# Editing a nanobody against the antitoxin HicB

Target, the bacterial antitoxin HicB: MLTYKDYIAKISFDEDENIFHGEIINLRDVITFQGSSVDELKKAFVESVDDYLNFCKTRNEKPDTPLNGFVSLQIPLDTQKKLYNAAKLSGKEFDEWAVDTLQKQAVV

Starting nanobody, numbered sequentially like the target: EVQLVESGGGLVQAGGSLRLFCAASGFTVSDAKMAWLRQAPGKRREWVALIRDNGGKFYADSVKDRFTISRDNAKNTVSLQMNSLKPEDTAIYFCARMGRYRADLWGQGTQVTVSS

Modelled complex:
Amino acid sequence: MLTYKDYIAKISFDEDENIFHGEIINLRDVITFQGSSVDELKKAFVESVDDYLNFCKTRNEKPDTPLNGFVSLQIPLDTQKKLYNAAKLSGKEFDEWAVDTLQKQAVV
Amino acid sequence: EVQLVESGGGLVQAGGSLRLFCAASGFTVSDAKMAWLRQAPGKRREWVALIRDNGGKFYADSVKDRFTISRDNAKNTVSLQMNSLKPEDTAIYFCARMGRYRADLWGQGTQVTVSS
């Protein structure tokens, strides 16, 4: 993944056009860029972030960031019931229990 | 006047198909990077499909192999063929002209509702 000023890009390659396509993730706005080489792609990424930040500044709006402490998960209903029951048995609110559990499983 | 007008939205059952159309006026679609975006209630706008001025096409992973973007240069339109529709495809779909990095023009959108 490419990163710049805490923004993260998802990159894909189009074999038919022999070009890279990039998208900045988890923004309210849609930001895309392309490059025909790694160097062009990296330059386009940096420019797209700076363009987004300037756009937000011009509109007097706070920019979004991709990593903002929020995650949305689609969970099978049966599993969701089990997770809520586990949190209840622990005596914690669901959000607190879930964060604690995820922190214990996260290894970096 | 530069403008985009979407059409073709409606109610369809899951597994069905719809074709959206986008008529452009005031500029030539083949000279531009064009996209379809969508927004479901309470969710962020997301990119769906994009066609470059040279004809190159890109799709979001969630719609790849189900949706096809195309353009008709003679009619100055862009279309989105949507097959194998799912309830999660329910959204307002916007046709957009992409500037260098961001959309600089879009229309009012067309509602697509996929019932289970």

Every structure and every effect on binding described here comes from computation, not from experiment.

## R102F

Does R102F, in the nanobody's CDR3, sacrifice binding strength? No, predicted strength improves. The starting design has no reliable pose, whereas F102 settles against target I31 on a strand and D51, Y52 and F55 on a helix. This largely hydrophobic patch probably suits an aromatic ring better than a charged arginine. The variant becomes the parent sequence, the best design so far and the basis for further edits.

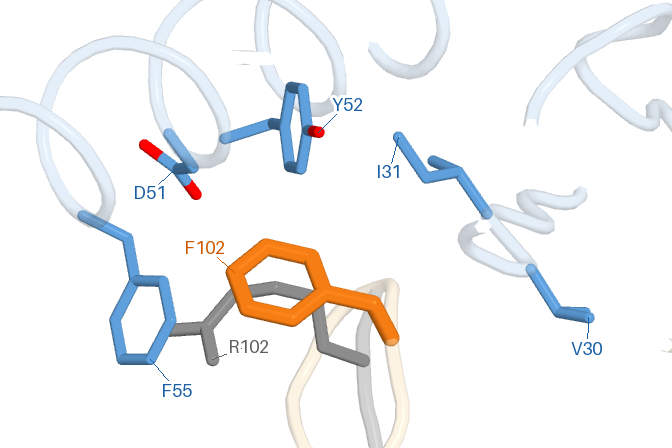
R102F, with the old side chain in gray, the new one in orange and target V30, I31, D51, Y52 and F55 in blue. In every panel, a dashed line is a polar contact in that particular model; only those that persist from model to model count as bonds in the text.

## K33Q

How does K33Q, in CDR1, affect the bound state? Its predicted stability is about the same. Lysine only brushes target strand residues T32 and Q34, and glutamine does likewise, so the positive charge seems to contribute little here. The parent sequence keeps K33.

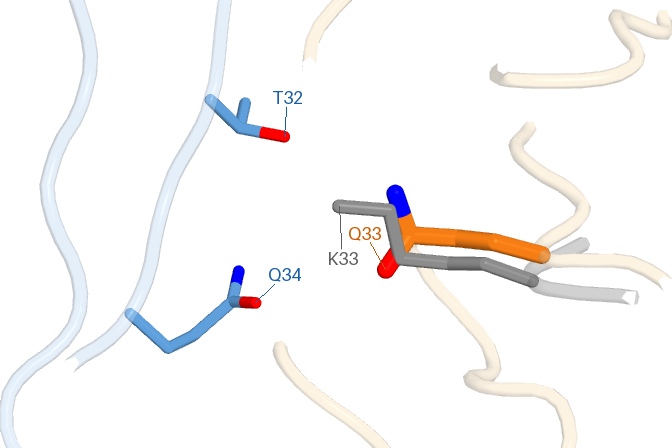
K33Q beside target T32 and Q34.

## Y101L

Is Y101L, in CDR3, bad news for binding? Yes, the prediction is far worse. Y101 makes a backbone-to-backbone hydrogen bond with target T32, lies against F33, A44, E47, S48 and D51, and hydrogen-bonds to E47. With leucine, which has neither a ring nor a hydroxyl, no dependable pose emerges. Tyrosine appears to anchor the loop between strand and helix, and it stays.

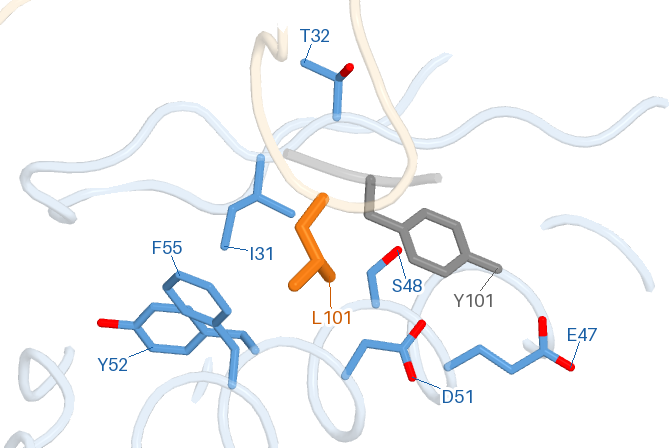
Y101L with target I31, T32, E47, S48, D51, Y52 and F55.

## K33E

Does the K33E variant lose affinity for the target? Yes, predicted affinity falls. The CDR1 residue keeps its light contact with target Q34 but loses that with T32, and a new salt bridge from nanobody R44 to target D64 does not compensate. Since neutral glutamine is tolerated, the likely trouble is a negative charge facing an already acidic target. K33 is retained.

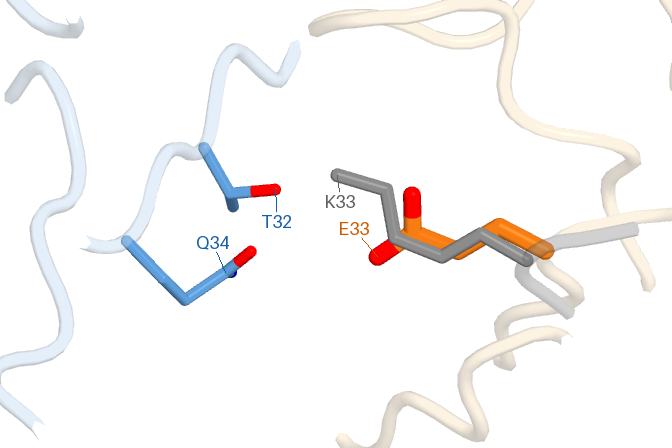
K33E near target T32 and Q34.

## Y101Q

Does Y101Q cost binding strength? Yes, the predicted cost is large, and the pose becomes uncertain. Glutamine can form hydrogen bonds, but it lacks the broad ring that tyrosine lays against target F33 and the helix. With leucine also faring badly, neither polarity nor hydrophobicity alone seems sufficient. The parent sequence is unchanged.

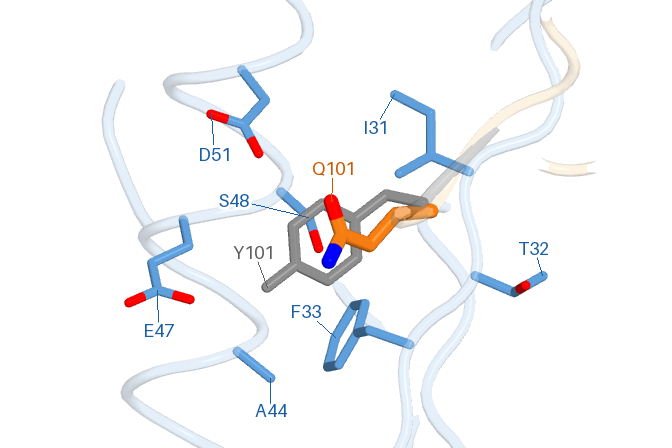
Y101Q among target I31, T32, F33, A44, E47, S48 and D51.

## R100N

What does R100N, in CDR3, do to the bound state? It leaves the modelled stability essentially unaltered. Arginine forms a salt bridge with target E47, while the shorter, neutral asparagine merely grazes T32 and D51. The bridge seems dispensable, perhaps because water competes for both charges. With no clear gain, R100 stays.

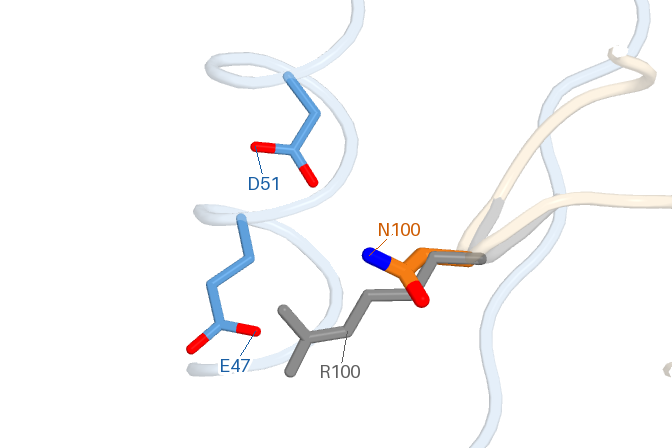
R100N with target E47 and D51.

## G56W and F58W

Are G56W and F58W, made together in CDR2, bad news for binding? No, they are predicted to be good news. G56 hardly reaches target E17, but W56 hydrogen-bonds to D14 and rests on E17, I19, H21 and Q34. F58 covered all five of those target residues, and W58 now lies over S12, F13, D14 and H21. Nanobody K33 also gains hydrogen bonds to target T32 and Q34.

Two large rings plausibly cover the target's strands more fully than one, though neither edit can be credited alone. Both enter the parent sequence.

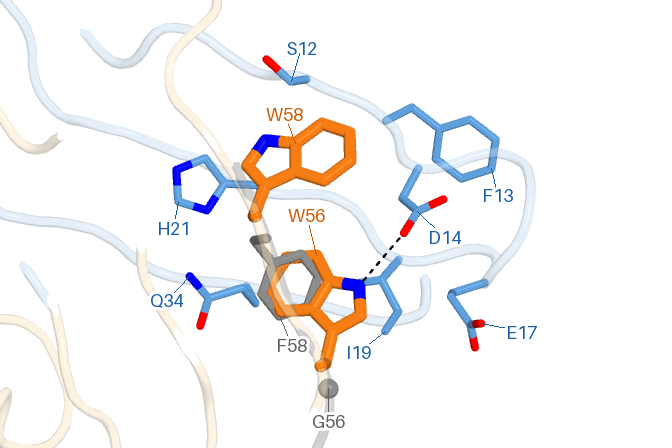
G56W and F58W against target S12, F13, D14, E17, I19, H21 and Q34.

## A103P

Does the A103P variant lose affinity? No, it is predicted to gain. In CDR3, alanine's glancing contact with target loop residue V30 becomes firm packing by proline, which may also stiffen the nanobody's loop. Framework residues W47 and W106 gain contact with target I31 and V30, respectively. These gains seem to outweigh the loss of K33's hydrogen bond to target T32, W47's contact with H21 and W58's with F13. P103 is carried forward.

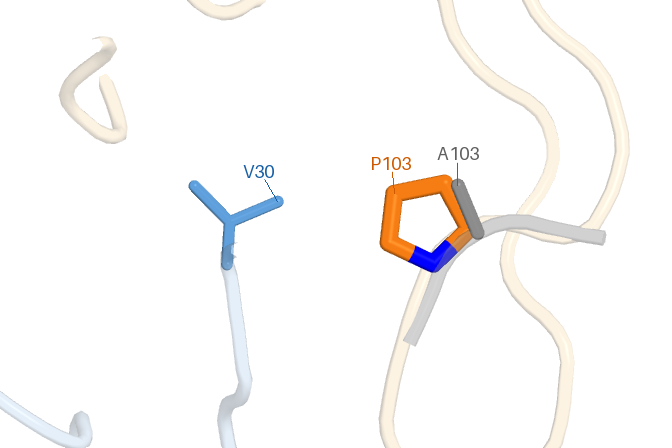
A103P next to target V30.

## F102Y

Is binding strength sacrificed with F102Y? Yes, the computed binding weakens. Tyrosine keeps phenylalanine's contacts with target I31, D51, Y52 and F55 and adds a hydrogen bond to D51, but nanobody Y101 loses touch with target A44. The hydroxyl may shift the neighbouring anchor, or cost more to pull out of water than its bond repays. F102 stays.

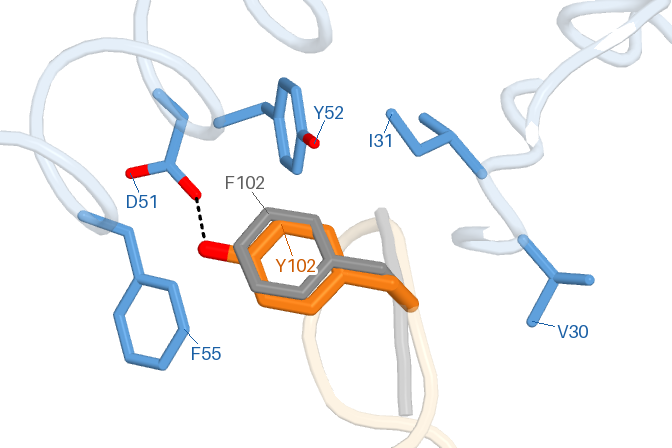
F102Y with target V30, I31, D51, Y52 and F55.

## W58V

How would you describe the effect of W58V on the bound state? It is strongly destabilised in the prediction. Both side chains touch target H21, so the main changes lie elsewhere. Nanobody W47 trades target I31 for H21, W56 loses its hydrogen bond to D14, and W106 leaves V30. The bulk of W58 may hold its neighbours in place in a way that small valine cannot. W58 is kept.

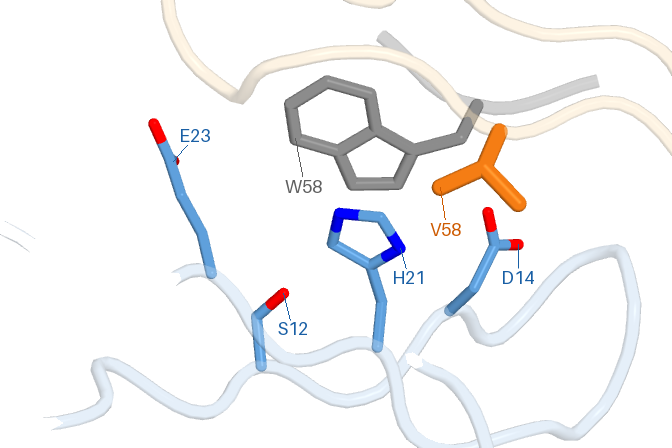
W58V with target S12, D14, H21 and E23.

## N54D

Is N54D, in CDR2, bad news for binding? No, the predicted news is good. Neither asparagine nor aspartate makes lasting contact with the target, and nanobody R44 loses its packing on target L27, so the contacts do not explain the gain. D54 joins the parent sequence.

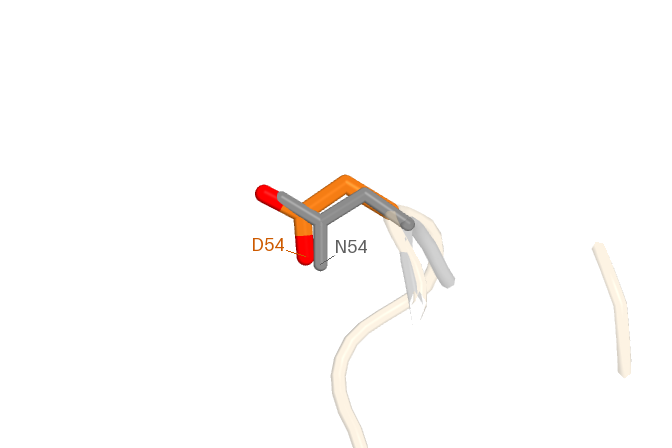
N54D, with no target residue near enough to be drawn.

## L50G

Does the L50G variant lose affinity? Yes, predicted affinity drops sharply. This CDR2 leucine only skims target H21, and glycine makes no stable contact. Nanobody W47, however, loses target E23, V30 and I31 while picking up H21, and W58 gains S12. Leucine probably supports W47, which would make it matter more than its direct contact suggests. L50 remains.

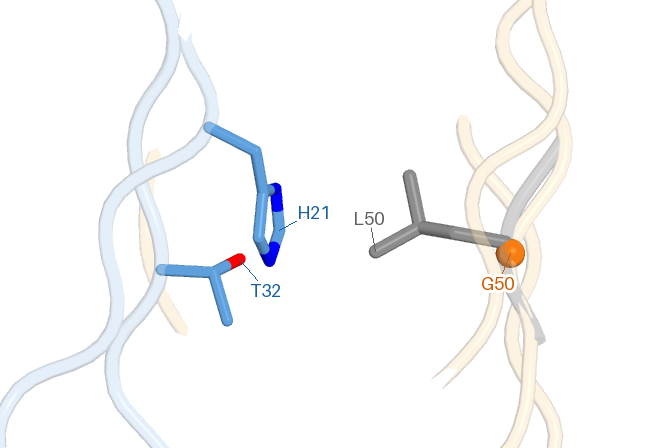
L50G near target H21 and T32.

## W58F and R100K

Do W58F and R100K together sacrifice binding strength? Yes, predicted strength declines. K100 preserves arginine's salt bridge with target E47. F58 adds target S12 and D14 to tryptophan's contact with H21, and nanobody D61 gains a salt bridge to target K10. Meanwhile nanobody W47 gives up target V30, I31 and T32 for H21. That lost packing may be the cause, but this variant cannot separate the two edits. Neither is adopted.

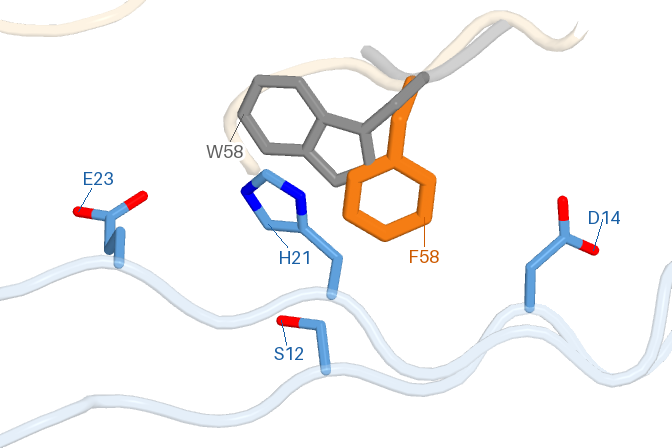
W58F with target S12, D14, H21 and E23.

## F102W

What impact does F102W have on the bound state? Its computed stability barely changes. Tryptophan keeps phenylalanine's contacts with target D51, Y52 and F55 but loses I31, and nanobody Y101 loses target A44 and D51. The larger ring may make up for what it displaces, without offering a net benefit. The parent sequence keeps F102.

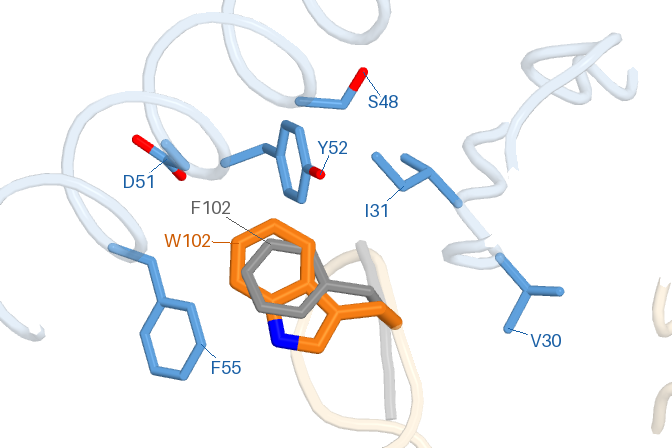
F102W among target V30, I31, S48, D51, Y52 and F55.

## Y101P

Is Y101P bad news for binding? Yes, it is predicted to be very bad news. Proline touches only target D51 and Y52, losing tyrosine's hydrogen bonds to T32 and E47 and most of its packing. It has no backbone NH to donate and probably reshapes CDR3, as nanobody F102 and P103 lose target D51 and V30, respectively.

Nanobody W47 also leaves target I31. New contacts from W58 to target S12 and D14, and a salt bridge from D61 to target K10, do not make up the loss. Y101 stays.

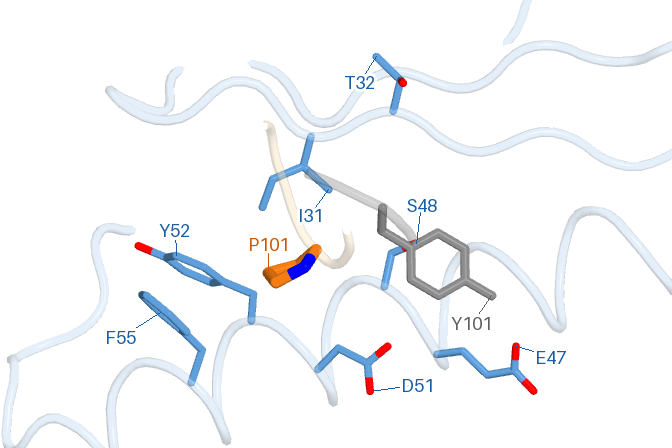
Y101P with target I31, T32, E47, S48, D51, Y52 and F55.

## W58Y

Does the W58Y variant lose affinity? Yes, its expected affinity is lower. Tyrosine reaches target S12 and D14 as well as H21, yet nanobody W47 exchanges target V30, I31 and T32 for H21, just as in the variant containing W58F. This suggests that tryptophan at 58 matters less for its own contacts than for keeping W47 well placed. W58 is retained.

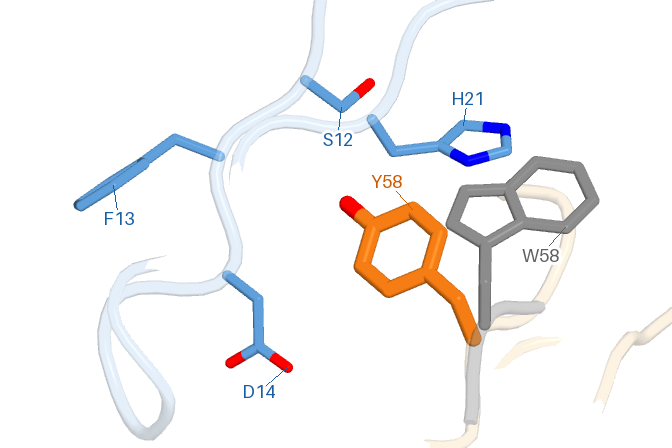
W58Y with target S12, F13, D14 and H21, the old binder being overlaid on the new pose.

## F102I

Does F102I give up binding strength? Yes, a great deal in the prediction. Isoleucine holds on to target I31 and F55 but loses phenylalanine's contacts with D51 and Y52. Although hydrophobic, its branched side chain apparently cannot span the patch as a flat ring does. F102 stays.

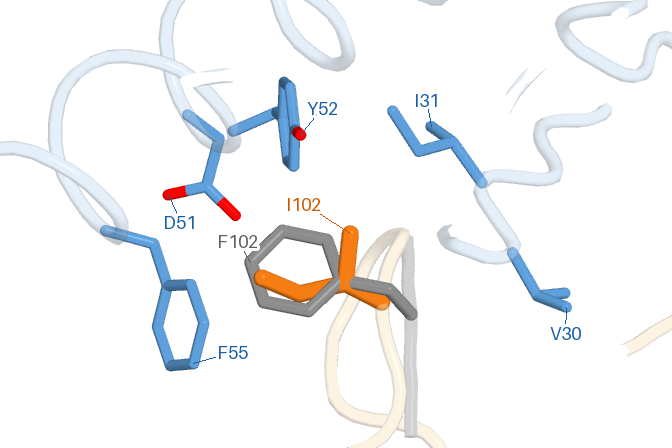
F102I with target V30, I31, D51, Y52 and F55.

## What HicB wants from a binder

The best design overall carries N54D, G56W, F58W, R102F and A103P. It is predicted to bind far better than the starting nanobody, and its modelled interface is confident.

Its sequence: EVQLVESGGGLVQAGGSLRLFCAASGFTVSDAKMAWLRQAPGKRREWVALIRDDGWKWYADSVKDRFTISRDNAKNTVSLQMNSLKPEDTAIYFCARMGRYFPDLWGQGTQVTVSS

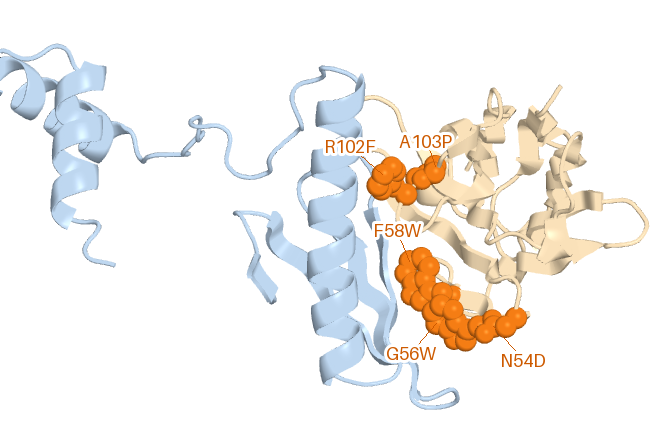
The whole final complex, with the target in pale blue, the nanobody in pale orange and the side chains that differ from the start as orange spheres.

The predictions favor two aromatic anchors in CDR3. Position 101 wants tyrosine, which pairs with the backbone of target T32, packs between F33 and the helix, and hydrogen-bonds to E47. Position 102 wants phenylalanine against target I31, D51, Y52 and F55, with tryptophan a tolerated alternative. Proline at 103 joins framework L37 and W106 around target V30.

In CDR2, the predictions favor tryptophans at 56 and 58, covering the target's strands around H21. W58 and L50 also appear to keep framework W47 on target V30, I31 and T32. Aspartate is preferred to asparagine at 54 for reasons that remain unclear, while positions 33 and 100 tolerate neutral glutamine and asparagine, respectively.

The predictions argue against leucine, glutamine or proline at 101, against arginine, isoleucine or tyrosine at 102, against smaller side chains at 50 or 58, and against glutamate at 33. In these models, an extra hydrogen bond or salt bridge does not by itself make a better design, especially when aromatic packing is disturbed.